# A nanobody against a PadR family transcriptional regulator

The target is a PadR family transcriptional regulator from Lysinibacillus alkalisoli.

Target sequence: MYDMFMDNNNEKWLNQLKKGMLELSVLLILKKGDSYGYEIVKTMNQLEAFTISQAAIYPVLKRLLTAQYITSYWVEVENNPARKYYKITEEGISLLTQRMVDYESLYTAIQFLDKEL

Starting nanobody, numbered sequentially: QVQLVESGGGLVQTGDSLRLSCAASGRTDSIYVMGWFRQAPGKERELVAAIDVSDGSTYYADFAKGRFTISRDNAKNMLYLRMSSLKPEDTAVYYCAAEAVEIKSGRLTHEQYWGQGTQVTVSS

Predicted structure:
């Protein structure tokens, strides 16, 4: 009965993993330079592992803004509506650094279990 | 594609208020920012105000701050510009604009859409 839905359970697992990675990925992109929503989505979709929509990225940006890990500012662009740029804060860089340490530690532990056991 | 249609322009007196509307239709789910621009005779088109579709935050040109309010009704795909304390120098054609991210042949593209404009004339 329950084995028929292993694909559904795997899809749930991958979704949880991807959600955890979106925040990290946004911070990594913004560490390299200020960017706006379209540009962030474009950068993410150049990566085969990430296929996301604008709808998926904006909740992440809102959460990071509210927590003050990023800030935003408007830029007037000739013959375009203004664009809202995002900028990582010092607090955001600290979060990013910790998340990278956590990810590396977890990945290393998984690799050890795979190889040593 | 996205189509934008403005309405609400007209002739008003100095000090009056006026509300412009912009109806968006087509593939509106990909729009991430909308705005109003204006162009007075013999002048370049200039930004009036913009709104982020996702979080509702707004941006105003200096001349619009305190007098103009941009807003959006998500359910109706309507963009508004409420203009108060109008002055003769606000006389212009007002344009609705949108930027969208669209997928064509599996590729993300950055597209702009413009309305036809609506005339606002403010007399002394």
């Amino acid at each position: 009965m329950y084995d028929m839905f292993m694909d559904n359970n795997n899809e749930k697992w991958l979704n949880q993993l991807k959600k955890g990675m979106l925040e990290l990925s946004v911070l990594l992109i913004l560490k390299k330079g200020d960017s706006y929503g379209y540009e962030i989505v474009k950068t993410m979709n150049q990566l085969e592992a990430f296929t996301i929509s604008q709808a998926a990225i904006y909740p992440v940006l809102k959460r990071l803004l509210t927590a003050q890990y990023i800030t935003s500012y408007w830029v007037e662009v000739e013959n375009n509506p203004a664009r809202k740029y995002y900028k990582i804060t010092e607090e955001g860089i600290s979060l990013l650094t910790q998340r990278m340490v956590d990810y590396e530690s977890l990945y290393t532990a998984i690799q050890f279990l795979d190889k040593e056991l | 594609q996205v189509q934008l249609v403005e309405s609400g322009g007209g002739l008003v007196q100095t000090g009056d208020s006026l509300r412009l509307s912009c109806a968006a239709s087509g593939r509106t789910d990909s729009i991430y920012v909308m705005g109003w621009f204006r162009q007075a005779p013999g002048k370049e088109r200039e930004l009036v105000a913009a709104i982020d579709v996702s979080d509702g935050s707004t941006y105003y040109a200096d001349f619009a701050k305190g007098r103009f309010t941009i807003s959006r009704d998500n359910a109706k795909n309507m963009l508004y510009l409420r203009m108060s304390s109008l002055k003769p120098e606000d006389t212009a054609v007002y344009y609705c604009a949108a930027e969208a991210v669209e997928i064509k042949s599996g590729r993300l593209t950055h597209e702009q859409y413009w309305g036809q404009g609506t005339q606002v004339t403010v007399s002394s």

All structures and shifts in binding described here were computed, and none was confirmed by measurement.

## The target's strands and the loop between them

Step 1 made D55K in CDR2 and E99N in CDR3, removing salt bridges to target Lys84 and Arg83, respectively. Under this variant, interaction was predicted to be strongly disfavoured, and the starting design remained the running best. No reliable complex emerged, perhaps because two basic target residues had lost their acidic partners.

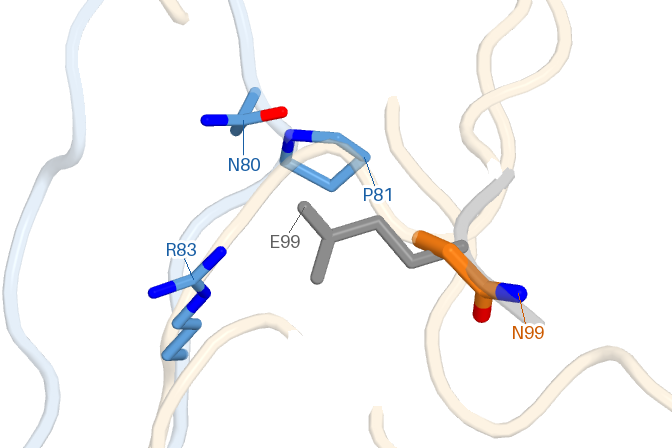
E99N overlaid on the earlier pose by target Asn80, Pro81 and Arg83, with the old side chain gray, the new one orange and the target's residues blue. The close-ups each come from a single predicted structure, whose polar contacts are dashed; only those that persist from model to model count as bonds in the text.

Step 2 combined D55G and S57P in CDR2, where Asp55 had a salt bridge and Ser57 a hydrogen bond to target Lys84. Set against the running best, the variant was a far weaker predicted binder. Its placement was uncertain, but neither new residue has a polar side chain to offer the lysine.

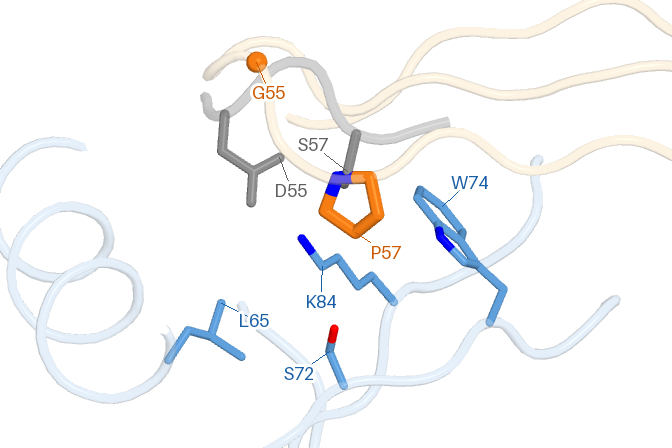
D55G and S57P overlaid on the earlier pose near target Trp74 and Lys84.

Step 3 made Y32I and V33W in CDR1, whose old residues rested on target Tyr38 and Pro81, respectively. With these installed, the nanobody was expected to be far inferior. It found no dependable pose; losing an aromatic ring or crowding the proline could each have been responsible.

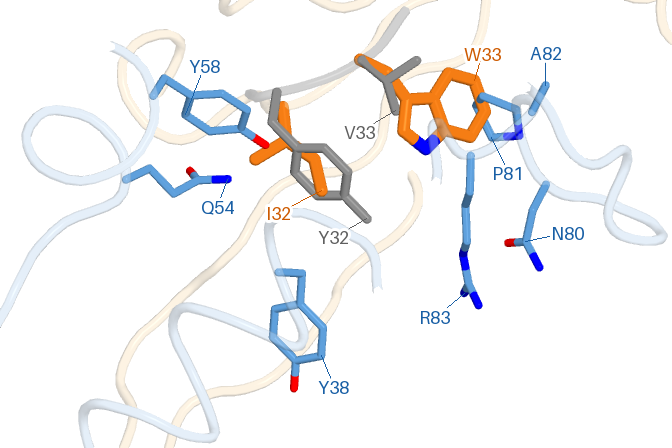
Y32I and V33W overlaid on the earlier pose near target Tyr38 and Pro81.

Step 4 paired S54Y in CDR2 with E99L. Ser54 had touched target Tyr58, while Glu99 lay against target Asn80 and Pro81 and paired with Arg83. Interaction was predicted to be disfavoured. The complex could not be modelled reliably; leucine cannot form the salt bridge, though the cost could not be divided between the changes.

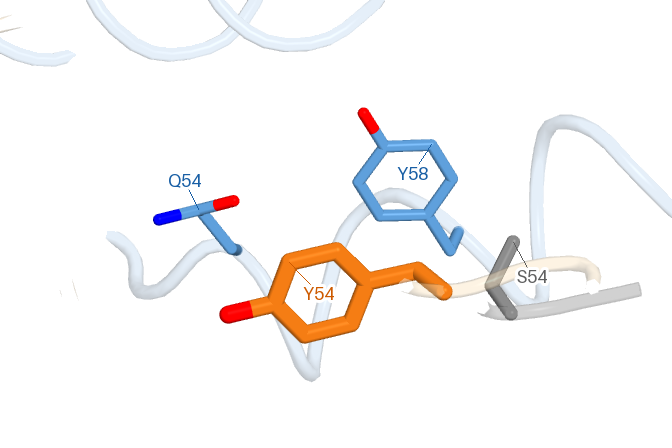
S54Y beside target Gln54 and Tyr58.

Step 5 made S57R and A97L, replacing a hydrogen-bond partner of target Lys84 and a small CDR3 residue against target Pro81. The variant was a much weaker modelled binder than the running best. With no trustworthy pose, charge repulsion from the lysine and crowding at the proline were only possibilities.

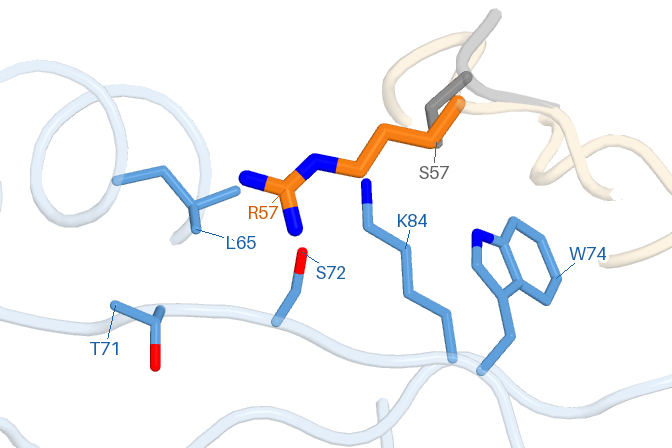
S57R overlaid on the earlier pose near target Ser72, Trp74 and Lys84.

Step 6 made S54D and Y59I in CDR2. Ser54 had touched target Tyr58, and Tyr59 lay against target Trp74 and Glu76, hydrogen bonding to the latter. With both installed, the nanobody was predicted to be far inferior. Its position was unresolved, but isoleucine lacks the ring and hydroxyl that suited those neighbours.

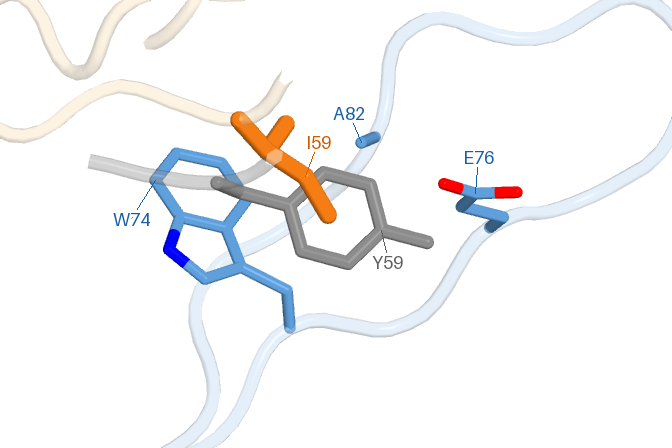
Y59I beside target Trp74, Glu76 and Ala82.

Step 7 made S57F alone, at the serine hydrogen bonded to target Lys84. Computed interaction was strongly disfavoured. No credible pose resulted. Together with the proline and arginine variants, this suggested that the position needed a small polar side chain.

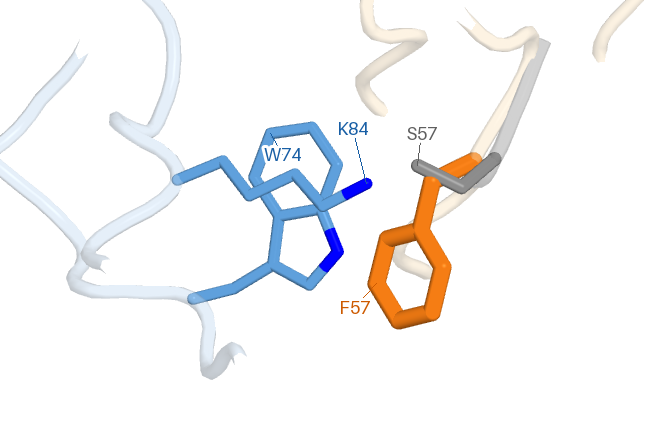
S57F overlaid on the earlier pose by target Trp74 and Lys84.

Step 8 made D52A in CDR2 and V101A in CDR3. Asp52 had contacted target Trp74 and Lys84, and Val101 target Tyr38. Against the running best, this was a far weaker predicted binder. The model gave no firm placement, though removing another acid near the lysine may have mattered.

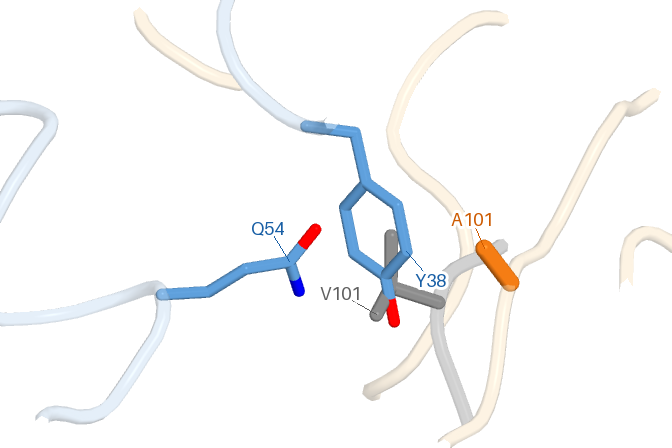
V101A beside target Tyr38 and Gln54.

Step 9 made D55S and A97S, at the salt bridge to target Lys84 and the contact with target Pro81. With these installed, the nanobody was expected to be much inferior, so the starting design still stood. The pose was again unreliable; a neutral hydroxyl was probably a poor substitute for the charge of Asp55.

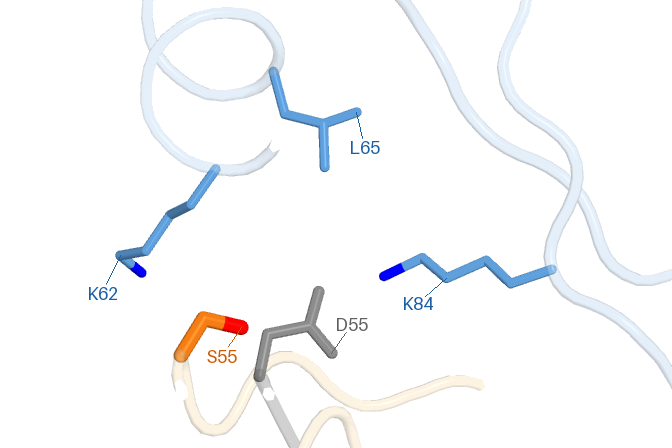
D55S near target Lys62, Leu65 and Lys84.

Step 10 made V33T alone, where the CDR1 valine rested on target Pro81. Interaction was predicted to be favoured, and the variant became the running best. Thr33 kept that contact and added a hydrogen bond to the backbone of target Ala82, while binder Glu99 slipped off Pro81. Threonine probably suited the loop by adding a hydroxyl without adding bulk.

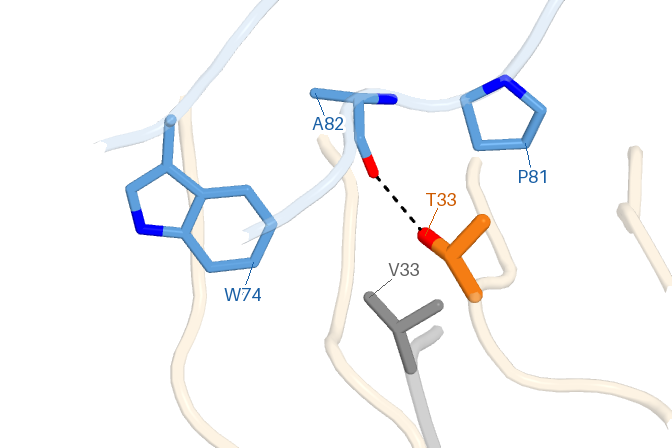
V33T beside target Trp74, Pro81 and Ala82.

## The helical face around target Tyr38 and Tyr58

Step 11 made V101S and H110S in CDR3. In the running best, Val101 touched target Tyr36 and Tyr38, and His110 hydrogen bonded to target Tyr36 and Arg83. The variant was a stronger predicted binder and was carried forward. Both serines lay against Tyr38, and Ser110 made a backbone hydrogen bond to it. Elsewhere, Thr33 lost its new hydrogen bond, Glu99 its contact with target Asn80, and binder Gln112 its hydrogen bond to Asn80. Smaller side chains may have let CDR3 settle around Tyr38, though neither change was tested alone.

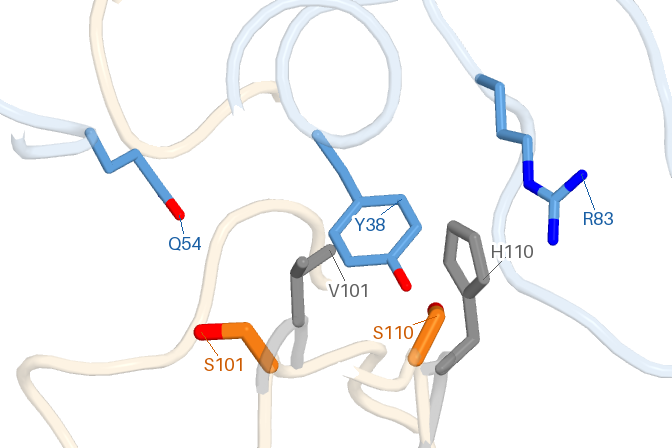
V101S and H110S near target Tyr38, Gln54 and Arg83, with the old binder overlaid on the new pose.

Step 12 made A98F and S101I in CDR3, where Ala98 grazed target Pro81 and Ser101 rested on target Tyr38. With these installed, the nanobody was predicted to be far inferior, and both were dropped. Phe98 still only brushed the proline, while Ile101 reached target Val41 and Gln54 as well as Tyr38. Binder Tyr32 and Leu108 also gained helix contacts, so the contacts did not explain the decline.

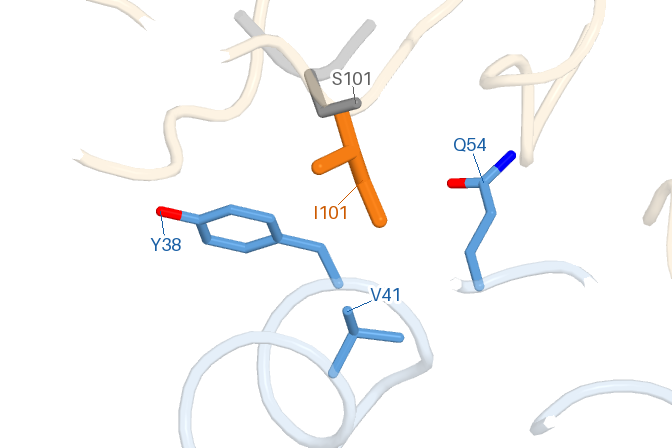
S101I beside target Tyr38, Val41 and Gln54.

Step 13 combined Y32F with S54Y. Tyr32 had lain against target Tyr36 and Tyr38, and Ser54 against target Tyr58. Modelled interaction was favoured, making this the running best. Phe32 kept both contacts, and binder Tyr54 spread across target Gln54, Ala55 and Tyr58. That broader coverage of the helix was a plausible reason, although Y32F may have contributed. It also pointed to E99L as the likelier liability in step 4.

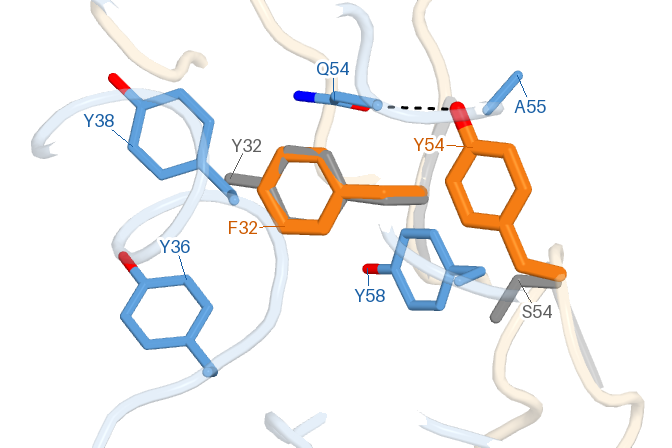
Y32F and S54Y among target Tyr36, Tyr38, Gln54, Ala55 and Tyr58.

Step 14 made A50Y in CDR2 and L108Y in CDR3. Ala50 had skimmed target Trp74, Pro81 and Ala82; Leu108 lay on target Tyr38 and Lys42, with a backbone hydrogen bond to Tyr38. Set against the running best, the variant was a far weaker predicted binder and was discarded. It had no reliable pose, perhaps because one or both rings lacked room.

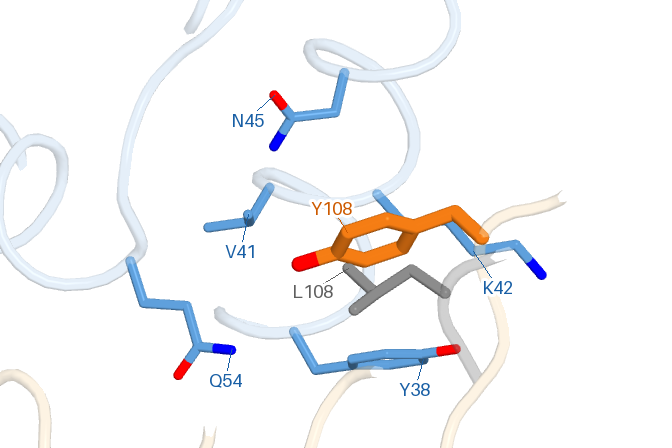
L108Y near target Tyr38, Val41, Lys42 and Asn45.

Step 15 made T109V, at a CDR3 residue with a backbone hydrogen bond to target Tyr38. With it installed, the nanobody was expected to be about equivalent, and Thr109 was retained. Val109 made only glancing contact with Tyr38, suggesting that neither that bond nor the threonine hydroxyl contributed much.

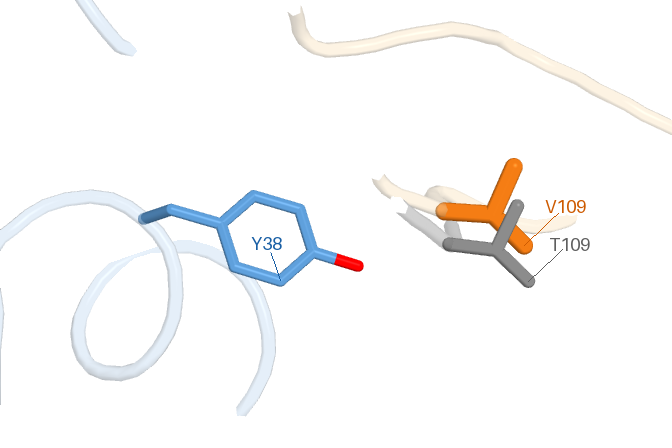
T109V beside target Tyr38.

## Across the helices and strands

Step 16 made D52E and L108Y, replacing the aspartate against target Trp74 and the leucine on target Tyr38 and Lys42. Interaction was predicted to be disfavoured, and neither change was kept. Glu52 left Trp74 to hydrogen bond with target Tyr58, while Tyr108 touched target Lys42 and Asn45 but let go of Tyr38. Binder Ser110 also lost its bond to Tyr38, and Glu99 its contact with target Pro81. The looser hold on Tyr38 may have outweighed the new contacts.

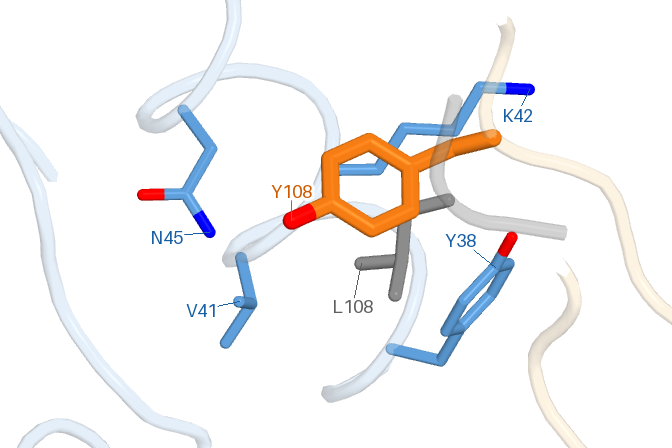
L108Y beside target Tyr38, Val41, Lys42 and Asn45.

Step 17 made F32Y and E99L. Phe32 had touched target Tyr36 and Tyr38, while Glu99 touched target Pro81 and paired with Arg83. The variant was a far weaker computed binder than the running best and was set aside. Tyr32 kept only Tyr38, Leu99 met Pro81 and Arg83 without a salt bridge, and binder Ser110 came away from Tyr38. Since earlier running bests had tolerated Tyr32, the missing charge was the likelier cause.

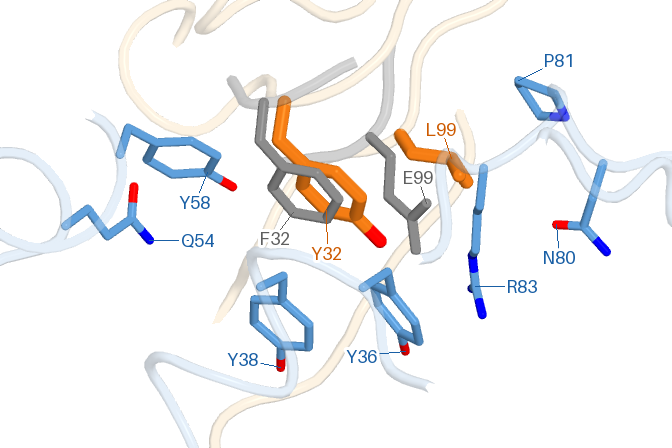
F32Y and E99L near target Tyr36, Tyr38, Pro81 and Arg83.

Step 18 made D55Y alone, at the salt bridge to target Lys84. With it installed, the nanobody was predicted to be inferior, and Asp55 stayed. Tyr55 lay against target Tyr58 and Lys62 instead. That packing apparently could not replace the charge pair, in keeping with the lysine, glycine and serine variants.

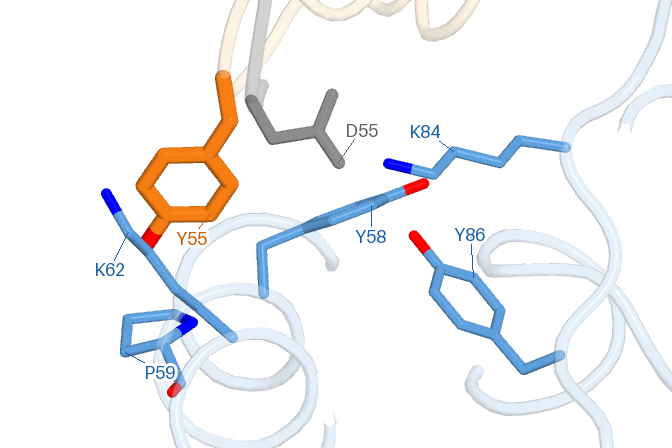
D55Y near target Tyr58, Lys62 and Lys84.

## What this target wants from a binder

The overall best design came from step 13 and carried Y32F, V33T, S54Y, V101S and H110S. It was predicted to bind far better than the start, with moderate confidence in the modelled interface.

Final sequence: QVQLVESGGGLVQTGDSLRLSCAASGRTDSIFTMGWFRQAPGKERELVAAIDVYDGSTYYADFAKGRFTISRDNAKNMLYLRMSSLKPEDTAVYYCAAEASEIKSGRLTSEQYWGQGTQVTVSS

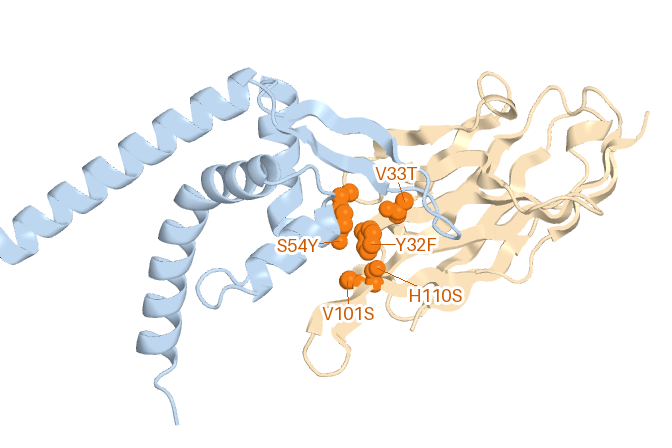
The final complex, with the target pale blue, the binder pale orange and the side chains that differ from the start as orange spheres.

On the target's strands, the predictions favoured acidic partners for the basic residues: binder Asp55 for Lys84 and Glu99 for Arg83. They also favoured a small polar residue at binder position 57, and supported keeping Asp52 and Tyr59 against target Trp74. Beside target Pro81, they preferred threonine to valine at position 33.

On the helical face, they favoured aromatic rings at binder positions 32 and 54, with serines at 101 and 110 and Leu108 gathered around target Tyr38. Position 109 accepted threonine or valine.

The predictions argued against removing either salt bridge, and against added bulk at binder positions 33, 50, 57, 97, 98, 101 and 108. Of the single changes, S57F and D55Y gave the clearest warnings; the others rested on paired changes and were less certain.